The binder covers a patch of an EVE domain-containing protein from a Planctomycetota bacterium, where helices and loops present exposed leucines among charged and polar side chains. It is a 76-residue minibinder with two helices joined by a loop.

Target sequence: MAEKNHWLFKQEPESFGWKHLVADGSTWWDGVENALACKHLQAIRPHDLIFLYHTGKEKAVVGEMRALSGPAVPPKALAGSKPTVEVAPIRLLPRPVSLAEIKADPLLAGWDLVRLPRLSVLPVSPEQWNRIWELANSNG

Starting binder: ELERLQRRLAELRARRAVLSAQSLVAHERWAEFYGSPEGDANEALSMRLEAELKPINAEIREVEKQIRAVEARLAQ

Structure prediction before any mutation:
């Protein structure tokens, strides 16, 4: 299948966020411990697109990343470590799209970002992806 | 030293695997039955399992750190 899938990753920006990702150029998305989130990581393919969501006080989708790899054990990880993906930043959204806006949007209210707040890696449908971009572009 | 740490890591990973499998099922059922009593029960179960996993994950991180330190010294 040549289709790209879309995902969202959550991260607390004080420990690692968009600015750190840009400074590093890329990162292996390690530290994911939730079992469903780990299952989702195993489904990611090279070139899939990923929103970065900042948790904490920001609570917003802030940027877009790209998967550089499918699931693999990072080169410096110990034998037997769980596979994850390497990602690189593409761009910030024109403005952050807040969780409050997402919860209020009828097209997004059923999304796992809203329903499953403890899930840190989740799929994004094409409709959800496009709607986030519409919101990010729409407050002129 | 290294072998002991590696055995401990394997033990911890085995304990994590059991609880993680249960947590995955709980999360999947929470999503499948969202908004129902069964969904609520699985949310609660997932929270309990995550609480049990937290110290195990912390010890895994610590043992991994120790293994890396030993390996770095041996590579000198």
């Amino acid at each position: 299948m040549a289709e790209k899938n879309h995902w969202l990753f959550k991260q607390e920006p004080e420990s690692f966020g968009w600015k750190h990702l840009v400074a590093d150029g890329s990162t292996w998305w390690d530290g994911v411990e939730n079992a469903l989130a780990c299952k989702h990581l195993q489904a990611i393919r090279p070139h899939d697109l990923i929103f970065l969501y900042h948790t904490g006080k920001e609570k917003a989708v802030v940027g877009e990343m790209r998967a550089l790899s499918g699931p693999a054990v990072p080169p410096k990880a110990l034998a037997g470590s769980k596979p994850t993906v390497e990602v690189a930043p593409i761009r910030l959204l024109p403005r952050p799209v807040s969780l409050a806006e997402i919860k209020a949007d009828p097209l997004l209210a059923g999304w796992d970002l809203v329903r499953l707040p403890r899930l840190s890696v989740l799929p994004v449908s094409p409709e959800q992806w496009n709607r986030i971009w519409e919101l990010a572009n729409s407050n002129g | 030293e290294l072998e002991r740490l590696q055995r401990r890591l394997a033990e911890l990973r085995a304990r994590r695997a059991v609880l993680s499998a249960q947590s995955l099922v709980a999360h999947e059922r929470w999503a499948e039955f969202y908004g129902s009593p069964e969904g609520d029960a699985n949310e609660a179960l997932s929270m309990r399992l995550e609480a049990e996993l937290k110290p195990i994950n912390a010890e895994i991180r610590e043992v991994e750190k120790q293994i890396r330190a030993v390996e770095a010294r041996l590579a000198q």

Every structure and outcome here reflects a prediction of the interface, and none comes from a laboratory measurement. Each round makes substitutions in the best design so far and is compared with it.

## Round 1: Glu28Trp and Ile67Leu

With Glu28Trp and Ile67Leu together, the design ranks far worse. Glu28, in the binder's first helix, forms a salt bridge with target Lys39, while Ile67, in the second, rests against target Leu78. The variant has no reliable predicted placement. Losing the charge pair is a plausible cause, but the two effects cannot be separated.

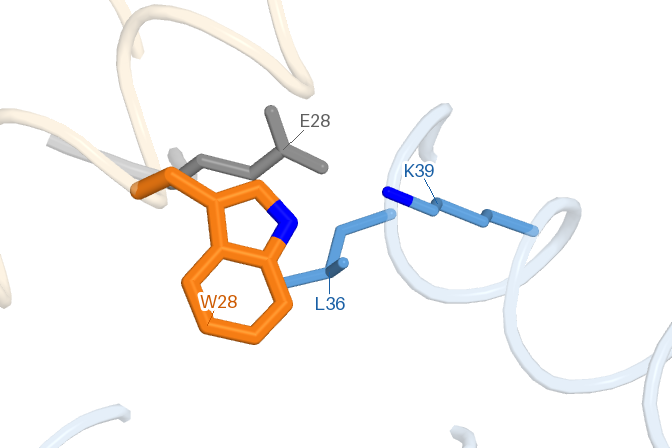
Glu28Trp is overlaid on the earlier pose near target Leu36 and Lys39, with the old side chain gray, the new one orange and target residues blue. These views use one predicted model apiece and draw its polar contacts as dashes; the text follows the consensus of the predictions, so the two can differ.

## Round 2: Glu28Lys

Glu28Lys ranks far worse, and its binding mode is uncertain. It puts a positive charge where an acid paired with target Lys39. Both replacements of Glu28 remove that acid, which suggests the salt bridge matters.

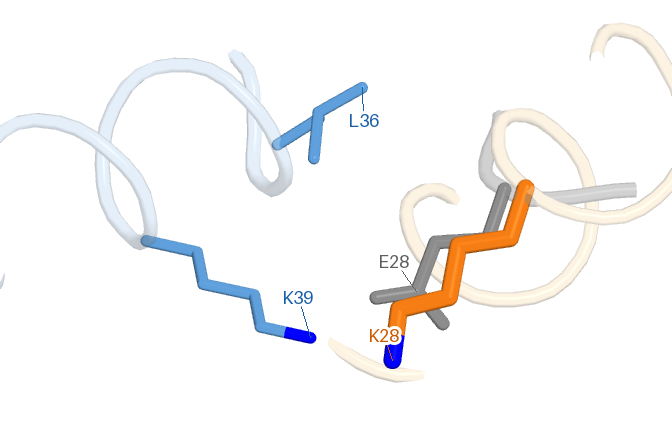
Glu28Lys is overlaid on the earlier pose beside target Leu36 and Lys39.

## Round 3: Glu50Lys

Glu50Lys gives a design that ranks far worse. From the second helix, Glu50 hydrogen-bonds to target Asn34 and forms a salt bridge with target Arg118. Lysine cannot accept a hydrogen bond and would repel the arginine, which may explain why no convincing complex emerges.

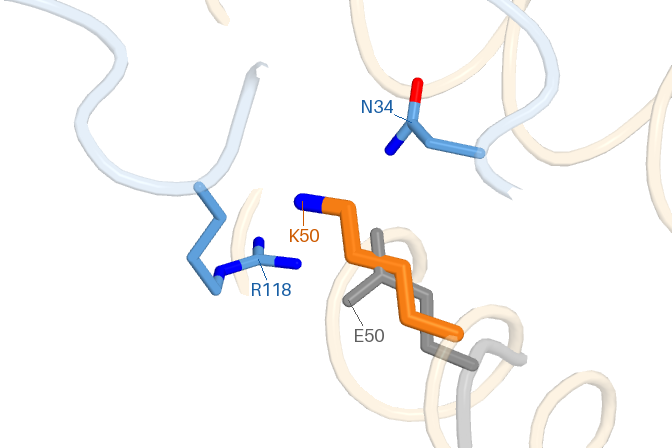
Glu50Lys is shown on the earlier pose with target Asn34 and Arg118.

## Round 4: Tyr34Pro and Asn57Arg

The pair Tyr34Pro and Asn57Arg ranks far worse. Binder Tyr34, in the loop, lies against target Arg115, and Asn57, in the second helix, against target Glu33. Proline removes a ring and constrains the backbone, while arginine adds length and charge. Either could account for the failure to dock reliably.

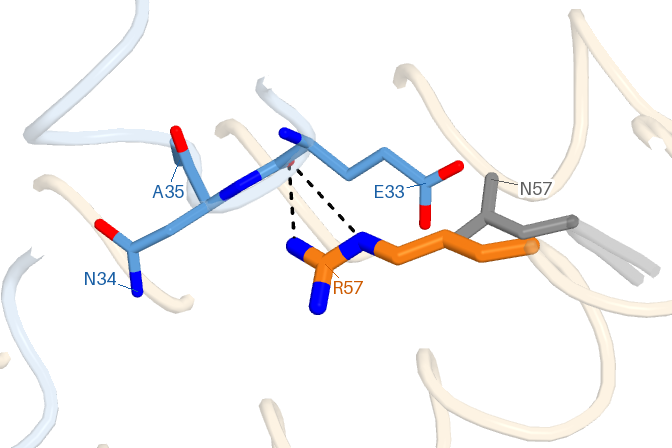
Asn57Arg appears with target Glu33, Asn34 and Ala35.

## Round 5: Arg68Leu

Arg68Leu ranks better and is carried forward. Near the end of the second helix, both the old and new side chains touch target Leu78. The contact partner is unchanged, but a compact hydrocarbon probably suits an exposed leucine better than a flexible, charged arginine does.

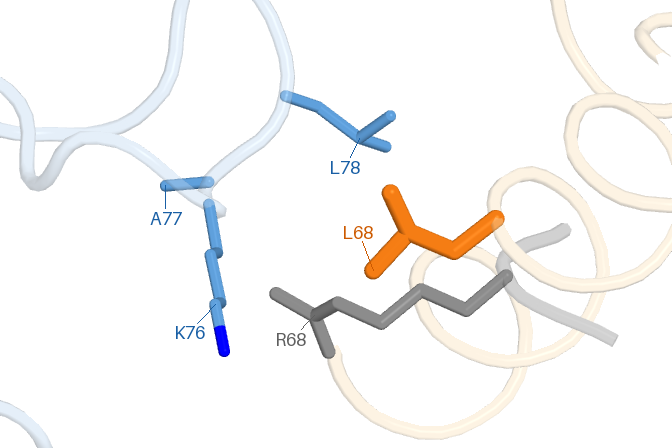
Arg68Leu appears with target Lys76, Ala77 and Leu78.

## Round 6: Leu9Ile and Glu50Asn

Combining Leu9Ile with Glu50Asn ranks far worse and leaves the pose in doubt. Leu9, in the first helix, only grazes target Leu78. Asparagine at binder position 50 is shorter than glutamate and neutral, so it cannot form the salt bridge to target Arg118. That is the likelier cause, though it is not isolated here.

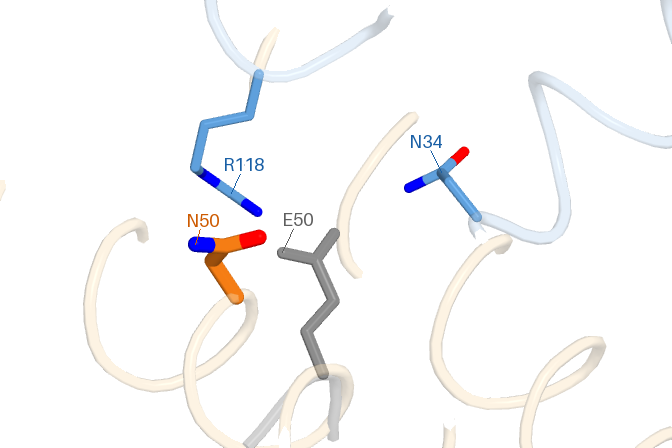
Glu50Asn is overlaid on the earlier pose near target Asn34 and Arg118.

## Round 7: Asn57Arg

On its own, Asn57Arg ranks far worse, with no dependable pose. Arginine might seem a natural partner for target Glu33, which Asn57 touches, but binder Arg61 already pairs with that acid. A second arginine one helical turn away may crowd the site.

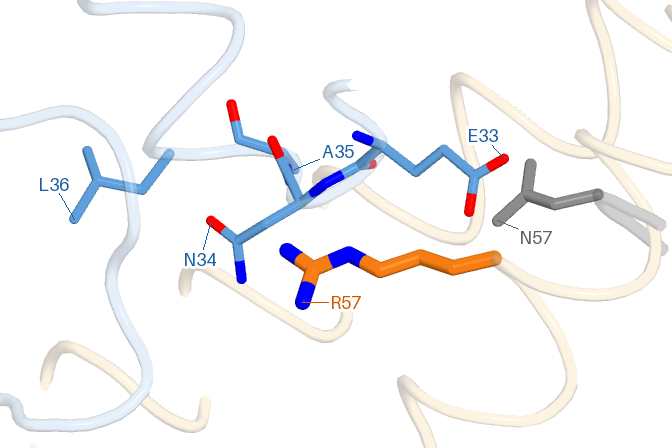
Asn57Arg is shown on the earlier pose with target Glu33, Asn34, Ala35 and Leu36.

## Round 8: His27Ala

The His27Ala variant ranks far worse. His27, in the first helix, hydrogen-bonds to target Asn34 and packs against both it and Leu36. Alanine keeps only the Leu36 contact. Elsewhere, binder Arg13 stops touching target Gly80, and binder Ser46 loses its hydrogen bond to target Arg118. Position 27 appears to need a polar group that reaches Asn34.

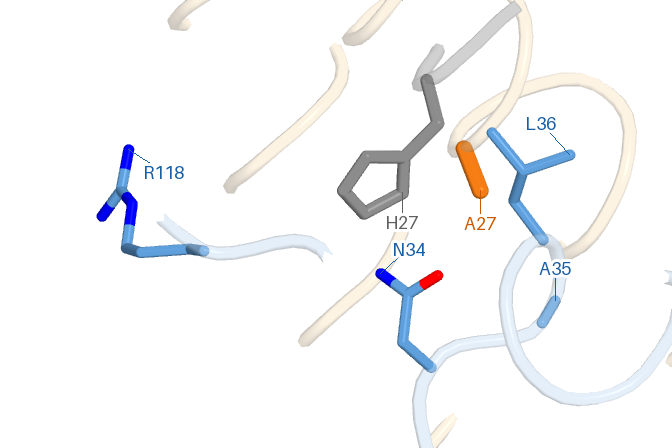
His27Ala appears with target Asn34, Ala35, Leu36 and Arg118.

## Round 9: His27Gln

His27Gln ranks far better and becomes the best design so far. Glutamine keeps the hydrogen bond to target Asn34 and the packing on Leu36, while giving up the ring's packing on Asn34. Its flexible amide may meet that partner more comfortably.

The neighbouring contacts rearrange. Binder Glu50 now rests against target Asn34 and hydrogen-bonds to the backbone of target Ala35, losing its Asn34 hydrogen bond and Arg118 salt bridge. Binder Ser46 also releases Arg118. That salt bridge is evidently dispensable in this design, so it may not fully explain the earlier Glu50 results.

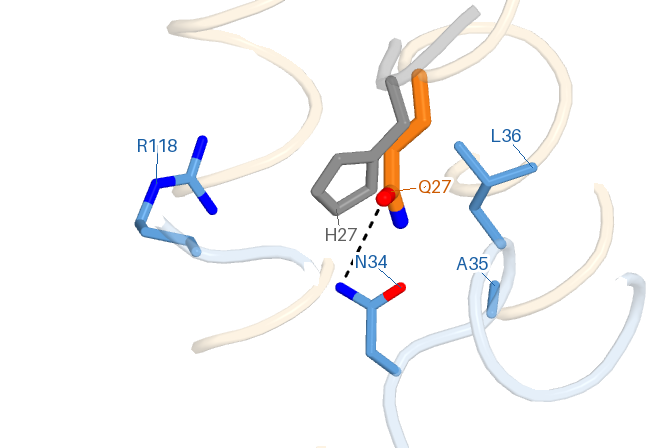
His27Gln appears with target Asn34, Ala35, Leu36 and Arg118.

## Round 10: Glu64Gln

Glu64Gln ranks far worse. This second-helix position lies against target Leu78 both before and after the substitution, which removes a charge but barely alters shape. The contacts do not explain the drop.

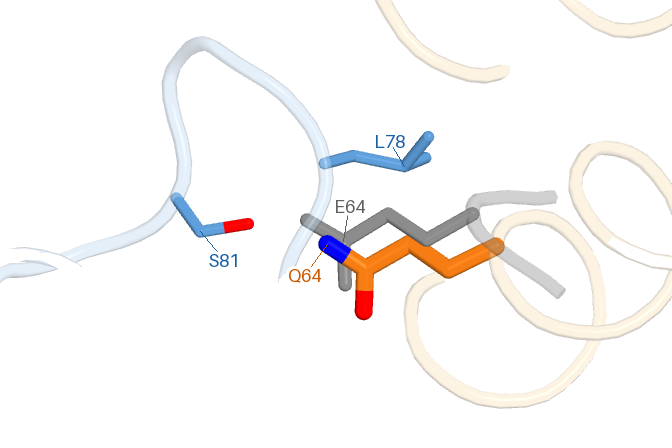
Glu64Gln appears with target Leu78 and Ser81.

## Round 11: Ser23Asp

With Ser23Asp, the design ranks far worse and has no well-defined placement. Ser23, in the first helix, just brushes target Ala35. A larger, charged side chain may be hard to accommodate there, particularly with the target's acidic Glu33 nearby.

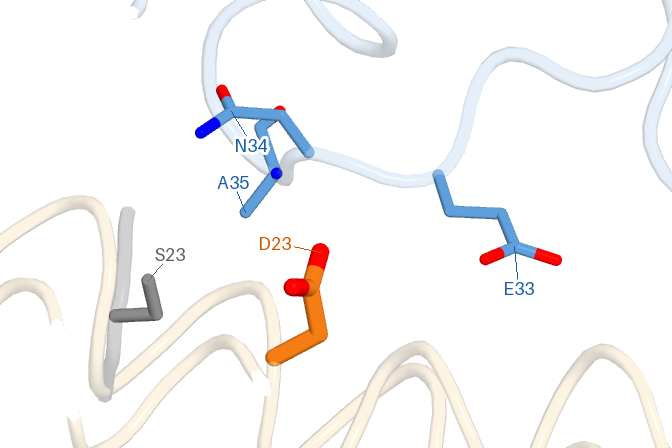
Ser23Asp is overlaid on the earlier pose near target Glu33, Asn34 and Ala35.

## Round 12: Ser20Asp and Trp30His

Together, Ser20Asp and Trp30His rank better, and both are kept. In the first helix, Ser20 makes only a glancing contact with target Ala35, whereas aspartate packs against it and forms a salt bridge with target Lys82. Further along, histidine preserves tryptophan's contact with target Leu116 using a smaller ring.

Binder Ala31 gains a contact with Leu116, and binder Ser46 and Glu50 recover their hydrogen bond and salt bridge to target Arg118. In exchange, binder Met47 leaves Arg118, and Glu50 loses its packing on target Asn34 and its bond to the Ala35 backbone. The new charge pair is an appealing explanation, but neither substitution can be credited alone.

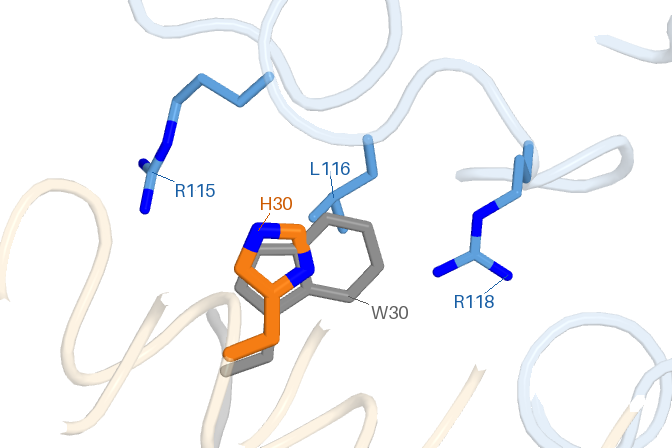
Trp30His appears with target Arg115, Leu116 and Arg118.

## Round 13: Asn57His

Asn57His ranks far worse, and the predicted complex is unreliable. Histidine and arginine differ greatly in charge and shape, but both are larger than asparagine. Limited room beside target Glu33 would fit both results.

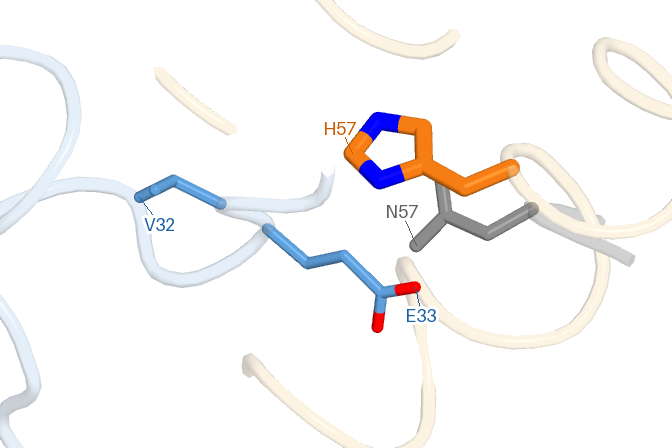
Asn57His appears with target Val32 and Glu33.

## Round 14: His30Met

Making His30Met yields a design that ranks far worse, without a trustworthy pose. Methionine is hydrophobic and might be expected to suit target Leu116, which His30 touches. Since tryptophan and histidine both hold this contact, a flat ring may matter more than hydrophobicity alone.

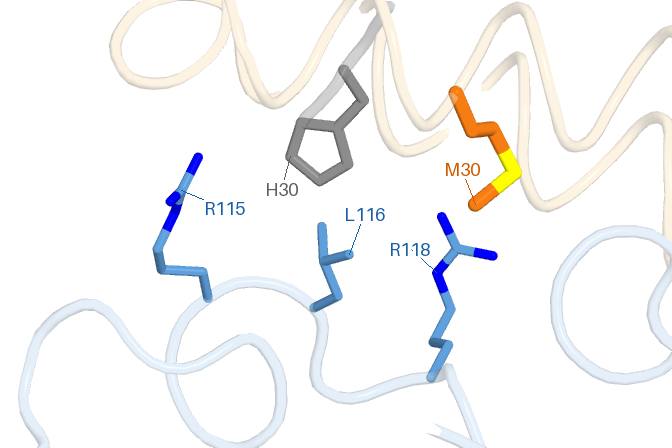
His30Met is shown on the earlier pose with target Arg115, Leu116 and Arg118.

## Round 15: Ala31Gln

Ala31Gln ranks about the same and is not carried forward. Late in the first helix, Ala31 touches target Leu116 and hydrogen-bonds through its own backbone to target Arg115. Glutamine keeps the packing but trades that bond for one to target Asp112, apparently an even exchange.

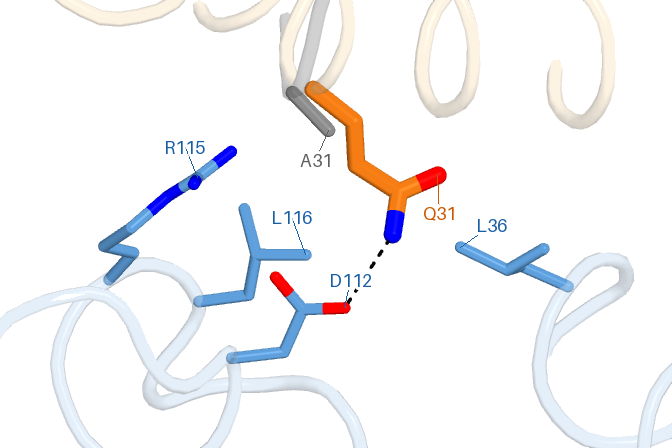
Ala31Gln appears with target Leu36, Asp112, Arg115 and Leu116.

## Round 16: Glu64Arg

Glu64Arg ranks worse. Arginine retains the packing on target Leu78 and adds hydrogen bonds to target Ser81 and the backbones of Leu78 and Ala79. However, binder Arg13, Arg16 and Ile67 lose their packing on target Gly80, Lys82 and Leu78, respectively. The new bonds may come at the expense of the surrounding fit. Charge alone is a poor explanation, since neutral glutamine costs more than arginine.

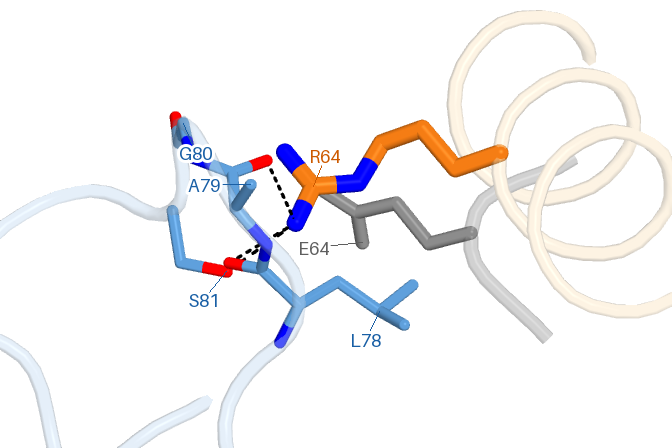
Glu64Arg appears with target Leu78, Ala79, Gly80 and Ser81.

## The final design

The overall best is the design from round 12, carrying Ser20Asp, His27Gln, Trp30His and Arg68Leu. It ranks far better than the start, and its interface is predicted with confidence.

Final binder: ELERLQRRLAELRARRAVLDAQSLVAQERHAEFYGSPEGDANEALSMRLEAELKPINAEIREVEKQILAVEARLAQ

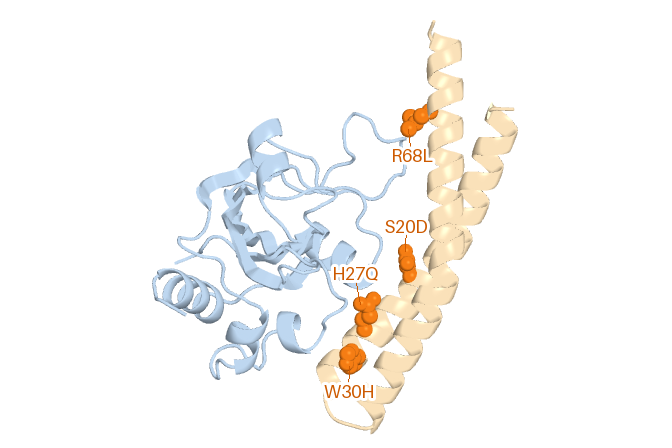
The whole final complex shows the target in pale blue and the binder in pale orange, with side chains that differ from the start as orange spheres.

## What this target wants

The predictions favor binder acids facing the target's basic residues: Glu28 at Lys39, Glu50 near Arg118 and Asn34, and Asp20 at Lys82, although Asp20 is tested only alongside His30. Around target Asn34 and Leu36, they favor glutamine at binder position 27, which combines a hydrogen bond with packing. Binder Leu24 and Arg61 also contribute contacts in this region but are never varied.

At the target's other exposed leucines, the predictions favor a ring at binder position 30 against Leu116, and leucine at 68, beside Ile67 and Glu64, against Leu78. Binder position 31 tolerates either alanine or glutamine.

They disfavor reversing the charges at binder positions 28 and 50, trimming 27 to alanine, enlarging Asn57, placing aspartate at 23 or methionine at 30, and replacing Glu64 with glutamine or arginine, even when the replacement adds hydrogen bonds.